# Substitutions in a minibinder against a DUF2007 domain

The binder covers a largely helical surface of a DUF2007 domain-containing protein from a Bacillota bacterium. One target helix presents a hydrophobic strip bordered by charged and polar side chains, and the end of the C-terminal helix offers backbone groups for hydrogen bonding. All structures and binding outcomes here are computational predictions, and none comes from an assay.

Target sequence: MRDNRKDELVTLIEVDTLVRADLIRSILQGSGIPSYIPDEGFGSAYGGVFGLKIKVRREDLAKAREVLEGKS

Starting binder, 94 residues: QPPNSFLGIMLEIQDYLIGVIRVAIREIEEAGLEDDEEALEKLAELLERTAERQLKKIIKKKGIKDEKKIKKLKKFAKNLAKRLFKYAKKAFKQ

In silico complex, binder last:
Amino acid sequence: MRDNRKDELVTLIEVDTLVRADLIRSILQGSGIPSYIPDEGFGSAYGGVFGLKIKVRREDLAKAREVLEGKS
Amino acid sequence: QPPNSFLGIMLEIQDYLIGVIRVAIREIEEAGLEDDEEALEKLAELLERTAERQLKKIIKKKGIKDEKKIKKLKKFAKNLAKRLFKYAKKAFKQ
């Protein structure tokens, strides 16, 4: 019955600082789109190599992209 | 993200304001004004004014005419300046 791909978290965008992540999440929040950053800071904590992945539900991906573009 | 997108514009303003904050922090610390409420209020006002000025430059440079888009950009740039001020204020208390 339930399509588990609909609730799947997918990466919307990756950024390299907490300040940039905060900006993006504030924009999404203003449009009512929940966002998530994985608790796994392994890459960023372990070697400083990887950025912060901002994820949204698959069903919100298209709207989130439009919001960041400025079309909605 | 494309540089002319909503996010691209906001990131450009954010990067500029971070530079302003670094200079302002140095000046405040050099003057010994880290706990001076008036100096902090002037920093907050500077950041909001600077965000507004930078947005106006970007709107003109990119030829943005959509009034709804301009209104949204102004709201978010002001909020961005306020959020960055909060981060700067916390840095002084460390």

The binder's first helix lays Phe6, Leu7, Met10 and Leu11 over a patch formed by target Leu23, Ile24, Ile27 and Leu68. Further along, binder Gln14 hydrogen-bonds to the backbone of target Val19, and binder Asp15 forms a salt bridge with target Arg20. From the binder's third helix, Phe76 meets target Ile27 and Arg83 pairs with target Asp22.

Every substitution is in the binder. Each variant is built on and compared with the baseline, the best design up to that point.

## 1. Ser5→Ala + Phe6→Glu

Binder Ser5 rests against target Glu69, while Phe6 contacts target Ile27 and makes backbone hydrogen bonds with target Leu68 and Glu69. The double substitution reduces predicted affinity. No reliable pose emerges, but a carboxylate may be unwelcome between a hydrophobic patch and the acidic target Glu69.

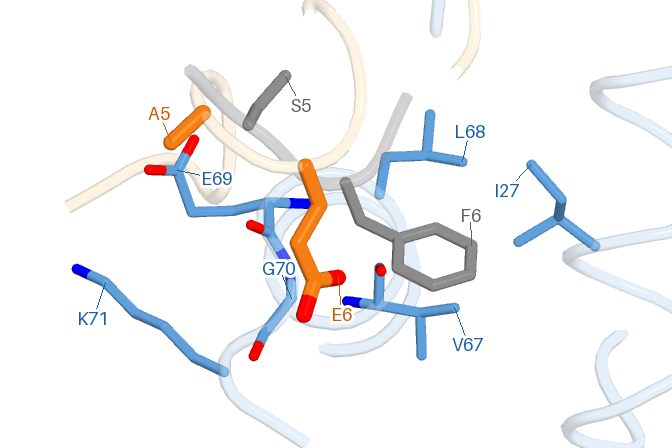
Phe6→Glu + Ser5→Ala is overlaid on the earlier design's pose, with old side chains gray, new ones orange and target residues, including Ile27, Leu68 and Glu69, blue. These views use one predicted model apiece and draw its polar contacts as dashes; some don't hold up in repeat predictions, and the text doesn't count them.

## 2. Gln1→Glu + Phe6→Leu

Binder Gln1 grazes target Ile13, Leu68 and Glu69, and the Phe6 ring lies on target Ile27. With these substitutions in place, the binder is predicted to bind more loosely. Its placement is uncertain. Leucine preserves hydrophobicity, so that property alone may not suffice at position 6, although the added charge could also be responsible.

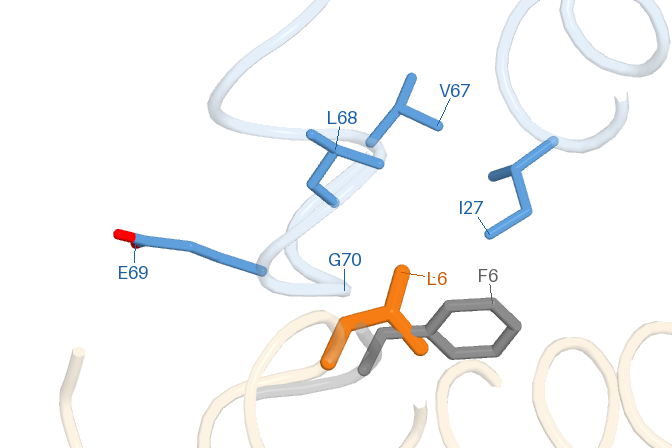
Phe6→Leu is shown with target Ile27 and Val67 through Gly70.

## 3. Gln1→His + Leu7→Val

Binder Gln1 is peripheral, whereas Leu7 nestles against target Ile24 and Leu68 and shares a backbone hydrogen bond with the latter. It would seem that the pair leaves predicted affinity lower. The complex is poorly defined, possibly because the shorter, β-branched valine fits this hydrophobic site less well.

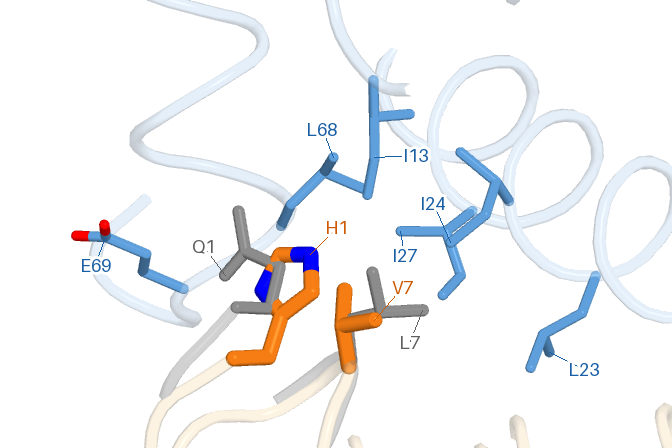
Leu7→Val + Gln1→His is shown with target residues including Ile13, Ile24 and Leu68.

## 4. Phe6→Thr + Lys72→Leu

Binder Phe6 links target Ile27 with the backbone of target Leu68 and Glu69, and binder Lys72 just reaches target Ser72. The substitutions are roughly neutral with respect to predicted affinity and are not carried forward.

Thr6 keeps only the backbone bond to target Glu69, and Leu72 has no lasting contact. However, binder Met10 now meets target Ile27, and binder Lys75 hydrogen-bonds to the backbone of target Gly30. These gains may offset the missing ring.

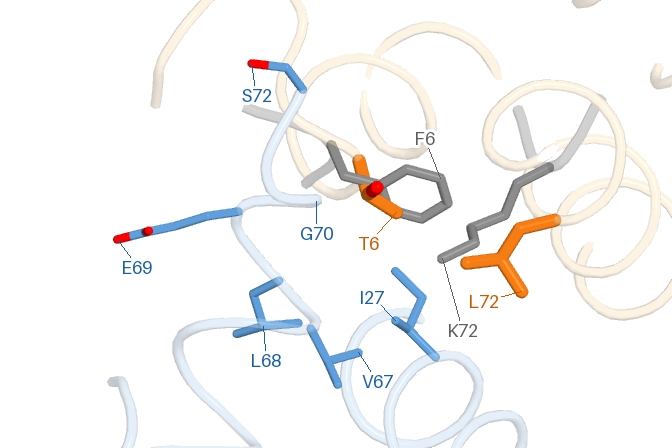
Phe6→Thr + Lys72→Leu is shown with target residues including Ile27, Glu69 and Ser72.

## 5. Pro2→Glu + Leu7→Gly

Binder Pro2 brushes target Glu69, and Leu7 sits against target Ile24 and Leu68. Once both are replaced, the binder is expected to hold the target more loosely. No dependable pose is available, but glycine removes the packing side chain and may also destabilize the start of the helix.

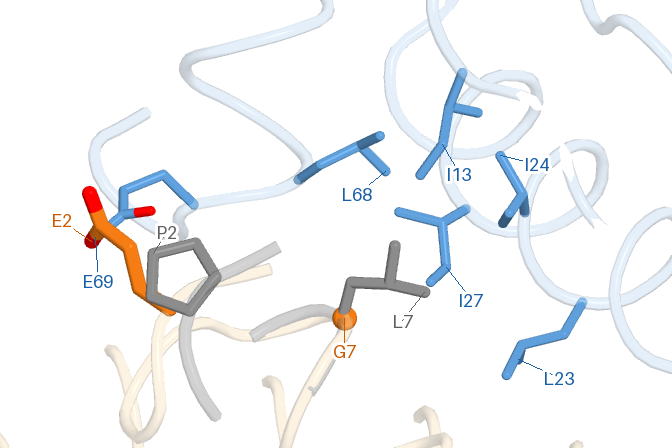
Leu7→Gly + Pro2→Glu is overlaid on the earlier design's pose beside target Ile24, Leu68 and Glu69.

## 6. Ile58→Thr + Phe76→Gln

Ile58, in the binder's second helix, has no persistent target contact, while Phe76 leans on target Ile27. The pair appears to leave predicted affinity much higher, and this variant becomes the baseline.

Gln76 still contacts target Ile27, and binder Met10 joins it there. A slimmer side chain with a polar tip may suit the edge of the hydrophobic strip and leave room for the methionine. An indirect contribution from Thr58 cannot be excluded.

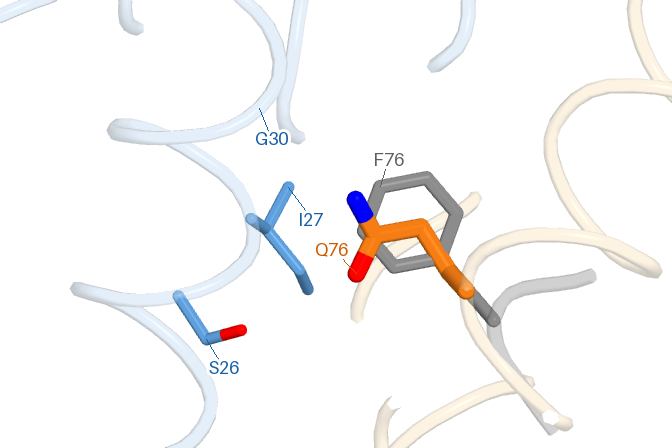
Phe76→Gln is shown with target Ser26, Ile27 and Gly30.

## 7. Phe6→Leu + Leu80→Trp

Binder Phe6 covers target Ile27, and Leu80 lightly touches target Leu23. The double substitution sharply reduces predicted affinity. The binder has no well-defined position. Tryptophan may crowd the interface, but Leu6 also appears in the unfavorable variant 2, so either could be the cause.

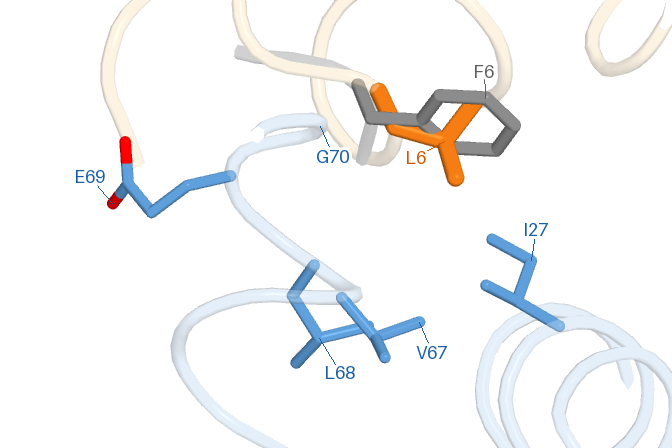
Phe6→Leu is shown beside target Ile27, Leu68 and Glu69.

## 8. Lys69→Phe + Tyr87→Leu

In the baseline, binder Lys69 skims target Glu69 and Gly70, while Tyr87 lies against target Asp22 and hydrogen-bonds to it. With both substitutions in place, the binder is predicted to bind far more tightly, and the variant becomes the baseline.

Phe69 settles on target Gly70, Leu87 makes no stable contact, and binder Gln76 gains a hydrogen bond to target Ser26. Glycine leaves its backbone accessible to a flat ring, which may explain part of the gain, although neither substitution is tested alone.

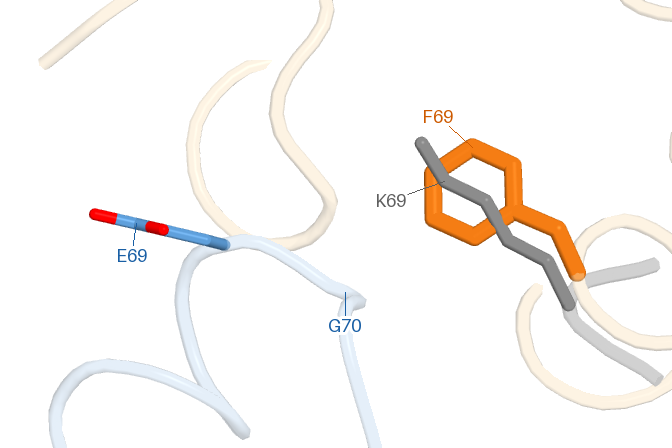
Lys69→Phe is shown with target Glu69 and Gly70.

## 9. Phe69→Ser + Gln76→Trp

Binder Phe69 covers target Gly70, and Gln76 engages target Ser26 and Ile27. It would seem that replacing them leaves predicted affinity much lower. The pose is unresolved. Serine probably cannot reproduce the ring's packing, and tryptophan may be too bulky for the glutamine's site.

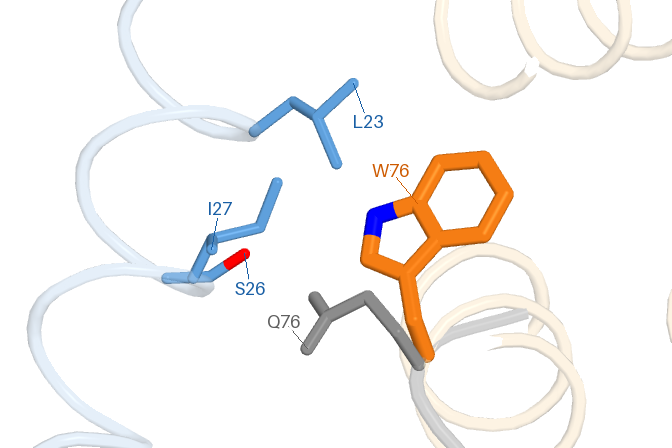
Gln76→Trp is overlaid on the earlier design's pose beside target Leu23, Ser26 and Ile27.

## 10. Gln14→Ala + Arg53→Lys

Binder Gln14 hydrogen-bonds to the backbone of target Val19 and lies against target Val19 and Leu23, whereas Arg53 makes no sustained contact. The substitutions greatly reduce predicted affinity.

Ala14 only grazes target Leu23, and new packing between binder Ile18 and target Val19 does not compensate. Since the other change is conservative and outside the interface, loss of the glutamine is the likelier cause.

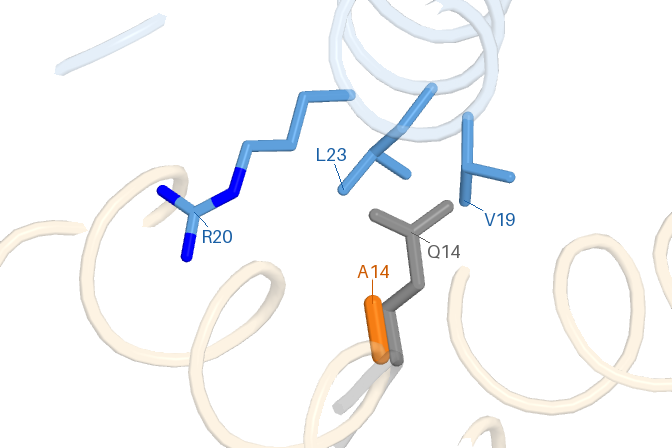
Gln14→Ala is shown with target Val19, Arg20 and Leu23.

## 11. Gln14→Val + Gln76→Lys

Both binder glutamines combine packing with hydrogen bonding, Gln14 at target Val19 and Leu23, and Gln76 at target Ser26 and Ile27. Once they are replaced, the binder is modelled as binding far more loosely.

Lys76 keeps the contact with target Ile27 and bonds to both the side chain and backbone of target Ser26. Val14 retains only target Leu23, and binder Met10 loses target Ile27. These losses plausibly outweigh the lysine's hydrogen bonds.

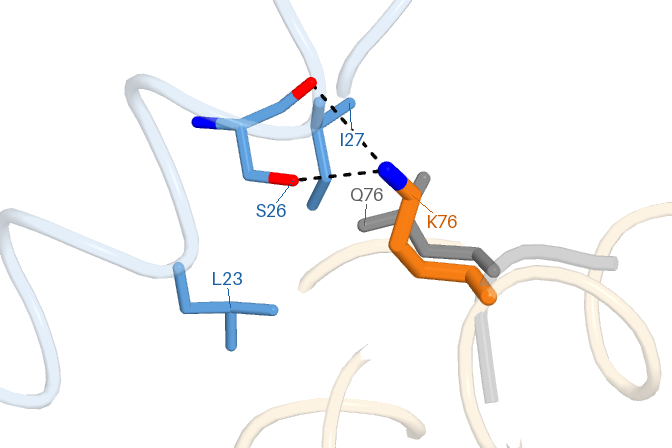
Gln76→Lys is shown with target Leu23, Ser26 and Ile27.

## 12. Ser5→Asp + Arg83→Met

Binder Ser5 adjoins target Glu69, while Arg83 forms a salt bridge with target Asp22 and rests on target Ser26. The pair appears to leave computed affinity far lower. No trustworthy pose results. Methionine cannot form the salt bridge, and aspartate may repel target Glu69, so both changes could be costly.

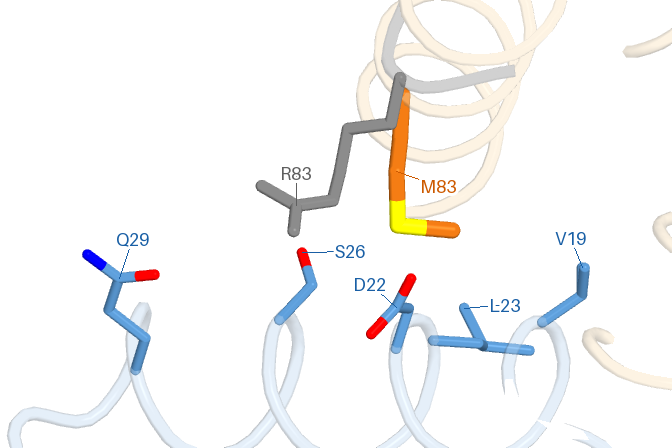
Arg83→Met is shown with target residues including Asp22, Ser26 and Gln29.

## 13. Ser5→Met + Arg83→Lys

The same binder residues change, Ser5 beside target Glu69 and Arg83 opposite target Asp22. These substitutions strongly reduce predicted affinity. The binding geometry is again uncertain. Lysine keeps the charge but may lack the reach and hydrogen-bonding geometry of arginine, or methionine may be too large at position 5.

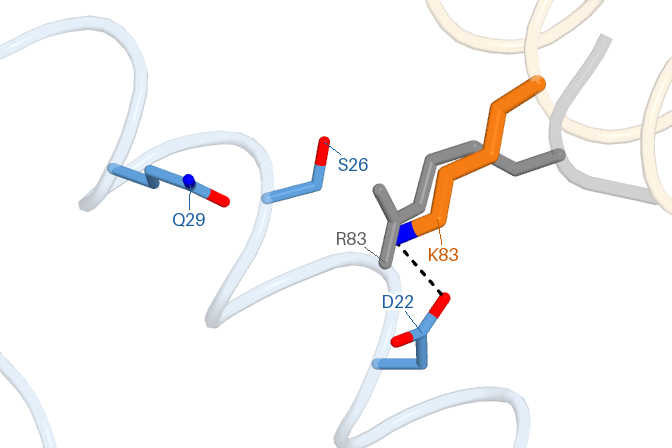
Arg83→Lys is shown with target Asp22, Ser26 and Gln29.

## 14. Phe6→Leu + Ile18→Gly

Binder Phe6 lies on target Ile27, and Ile18 makes marginal contact with target Val19. With this pair in place, the binder is expected to bind much more loosely. It cannot be placed reliably. Leu6 again accompanies a loss, and a glycine within the first helix may add instability.

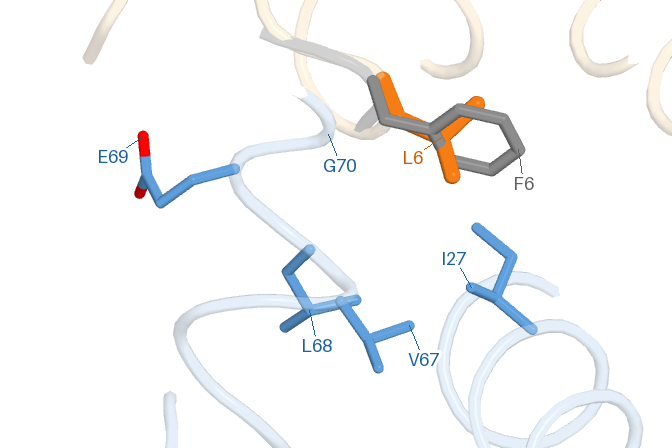
Phe6→Leu is shown against target Ile27 and Val67 through Gly70.

## 15. Gln1→Ala + Gln76→Ile

Binder Gln1 only brushes target Ile13, while Gln76 bonds to target Ser26 and contacts target Ile27. It would seem that the substitutions leave predicted affinity much lower. No clear pose is obtained. Position 76 is the more probable source, since isoleucine has no side-chain group to hydrogen-bond with the serine.

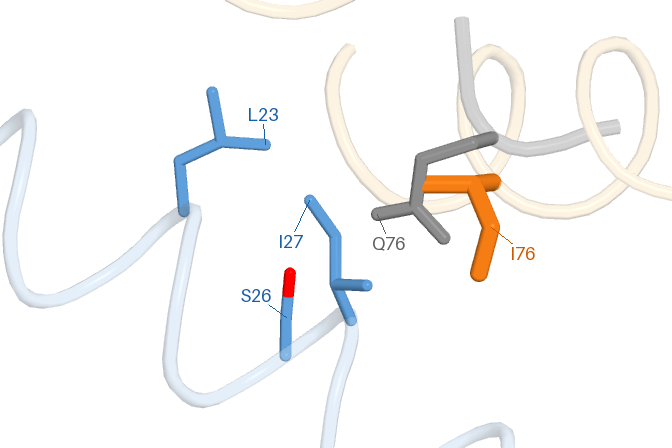
Gln76→Ile is shown with target Leu23, Ser26 and Ile27.

## 16. Leu7→Ile + Leu84→Gln

Binder Leu7 fits against target Ile24 and Leu68, and Leu84 just reaches target Val19. The double substitution greatly reduces predicted affinity.

Ile7 keeps the leucine's contacts, and Gln84 has none that persist. Nearby, binder Ser5 leaves target Glu69, and binder Phe6 trades its backbone hydrogen bonds for packing against target Leu68, Glu69 and Gly70. Branching close to the backbone at position 7 may shift this segment out of register, though Gln84 could also contribute.

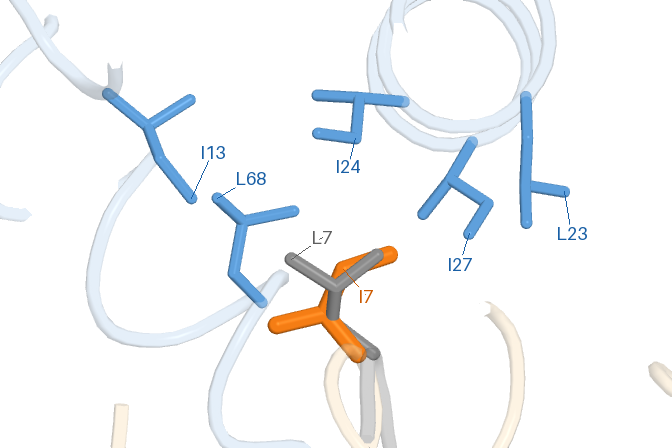
Leu7→Ile is shown with target residues including Ile24, Ile27 and Leu68.

## 17. Phe6→Tyr + Leu80→Phe

Binder Phe6 contacts target Ile27, and Leu80 sits at the fringe of target Leu23. Once both are enlarged, the binder is predicted to bind far more loosely. The complex is ill defined. As in variant 7, an aromatic residue at position 80 may cause crowding, or the tyrosine hydroxyl may be poorly accommodated.

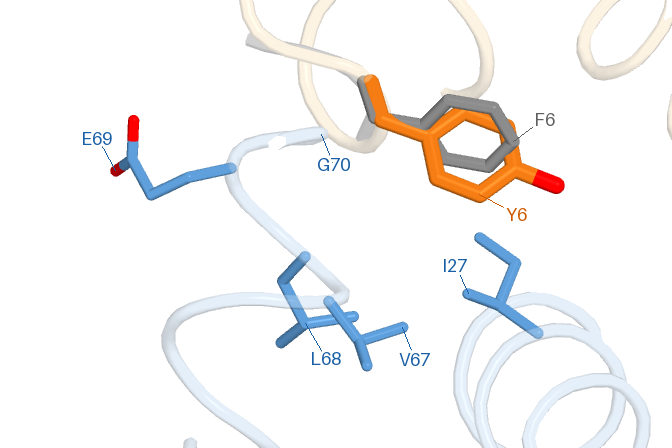
Phe6→Tyr is shown with target Ile27 and Val67 through Gly70.

## 18. Gln1→Thr + Leu11→Ile

Binder Gln1 grazes target Ile13, and Leu11 lies across target Arg20 and Leu23. The pair appears to leave predicted affinity higher, and the variant becomes the baseline.

Thr1 remains peripheral. Ile11 keeps only the contact with target Arg20, to which binder Gln14 now hydrogen-bonds. The altered shape at position 11 may help align the arginine and glutamine, although its effect is not separated from that of Thr1.

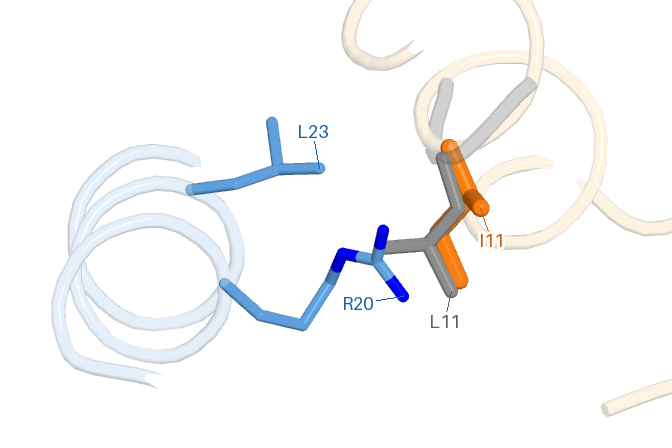
Leu11→Ile is shown with target Arg20 and Leu23.

## 19. Gln14→Val + Asn79→Lys

Binder Gln14 now bonds to target Arg20 as well as engaging target Val19 and Leu23, and Asn79 skims target Ser26. The substitutions reduce predicted affinity, so the baseline stands.

Val14 only brushes target Val19 and Leu23, and Lys79 does the same at target Ser26 and Gly30. Binder Met10 and Ile11 lose their packing against target Ile27 and Arg20, respectively. This suggests that Gln14 helps seat the first helix.

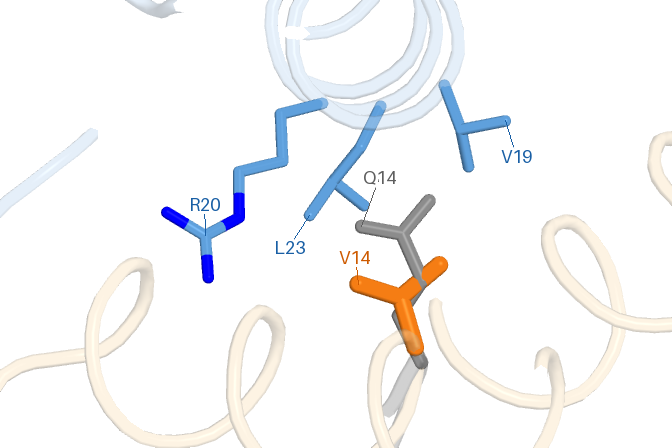
Gln14→Val is shown with target Val19, Arg20 and Leu23.

## The final design and what the target favors

The best design is variant 18, which is predicted to bind far more tightly than the start and has a confidently modelled interface. It carries Gln1→Thr + Leu11→Ile + Ile58→Thr + Lys69→Phe + Phe76→Gln + Tyr87→Leu.

Final sequence: TPPNSFLGIMIEIQDYLIGVIRVAIREIEEAGLEDDEEALEKLAELLERTAERQLKKTIKKKGIKDEKFIKKLKKQAKNLAKRLFKLAKKAFKQ

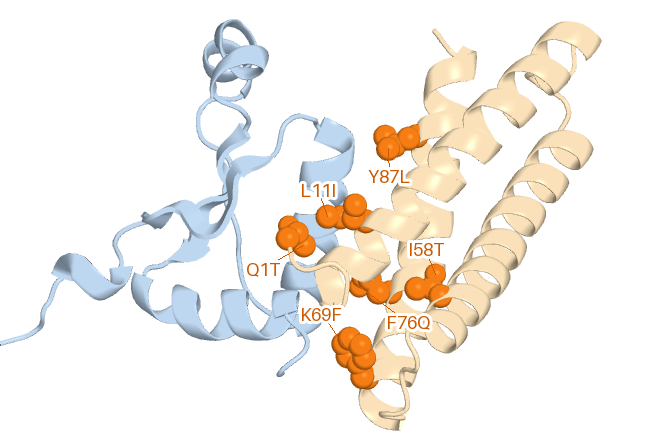
The final complex is shown with the target pale blue, the binder pale orange and the side chains that differ from the start as orange spheres.

Because every variant changes two residues, preferences at single positions remain inferences. Along the binder's first helix, the predictions favor hydrophobic coverage, with Leu7 on target Ile24 and Leu68, Phe6 on target Ile27, and Met10 across target Leu23 and Ile27. They also favor a small Ser5 and intact backbone hydrogen bonds to target Leu68 and Glu69. Around target Val19 and Arg20, the binder's Ile11 and Ile18 supply packing, Gln14 a hydrogen-bonding amide and Asp15 a complementary charge.

On the binder's third helix, the predictions favor an aromatic Phe69 over target Gly70, a neutral, polar Gln76 at target Ser26 and Ile27, and Arg83 opposite target Asp22. Binder Lys72 adds a hydrogen bond to the backbone of target Ser72.

The predictions argue against shortening or β-branching binder position 7, removing the amide at 14, or replacing Ser5 and Arg83 together. They also disfavor aromatic residues at 80, hydrophobic residues or lysine at 76, and glutamate, leucine or tyrosine at 6, where threonine is tolerated in a variant that gains contacts elsewhere.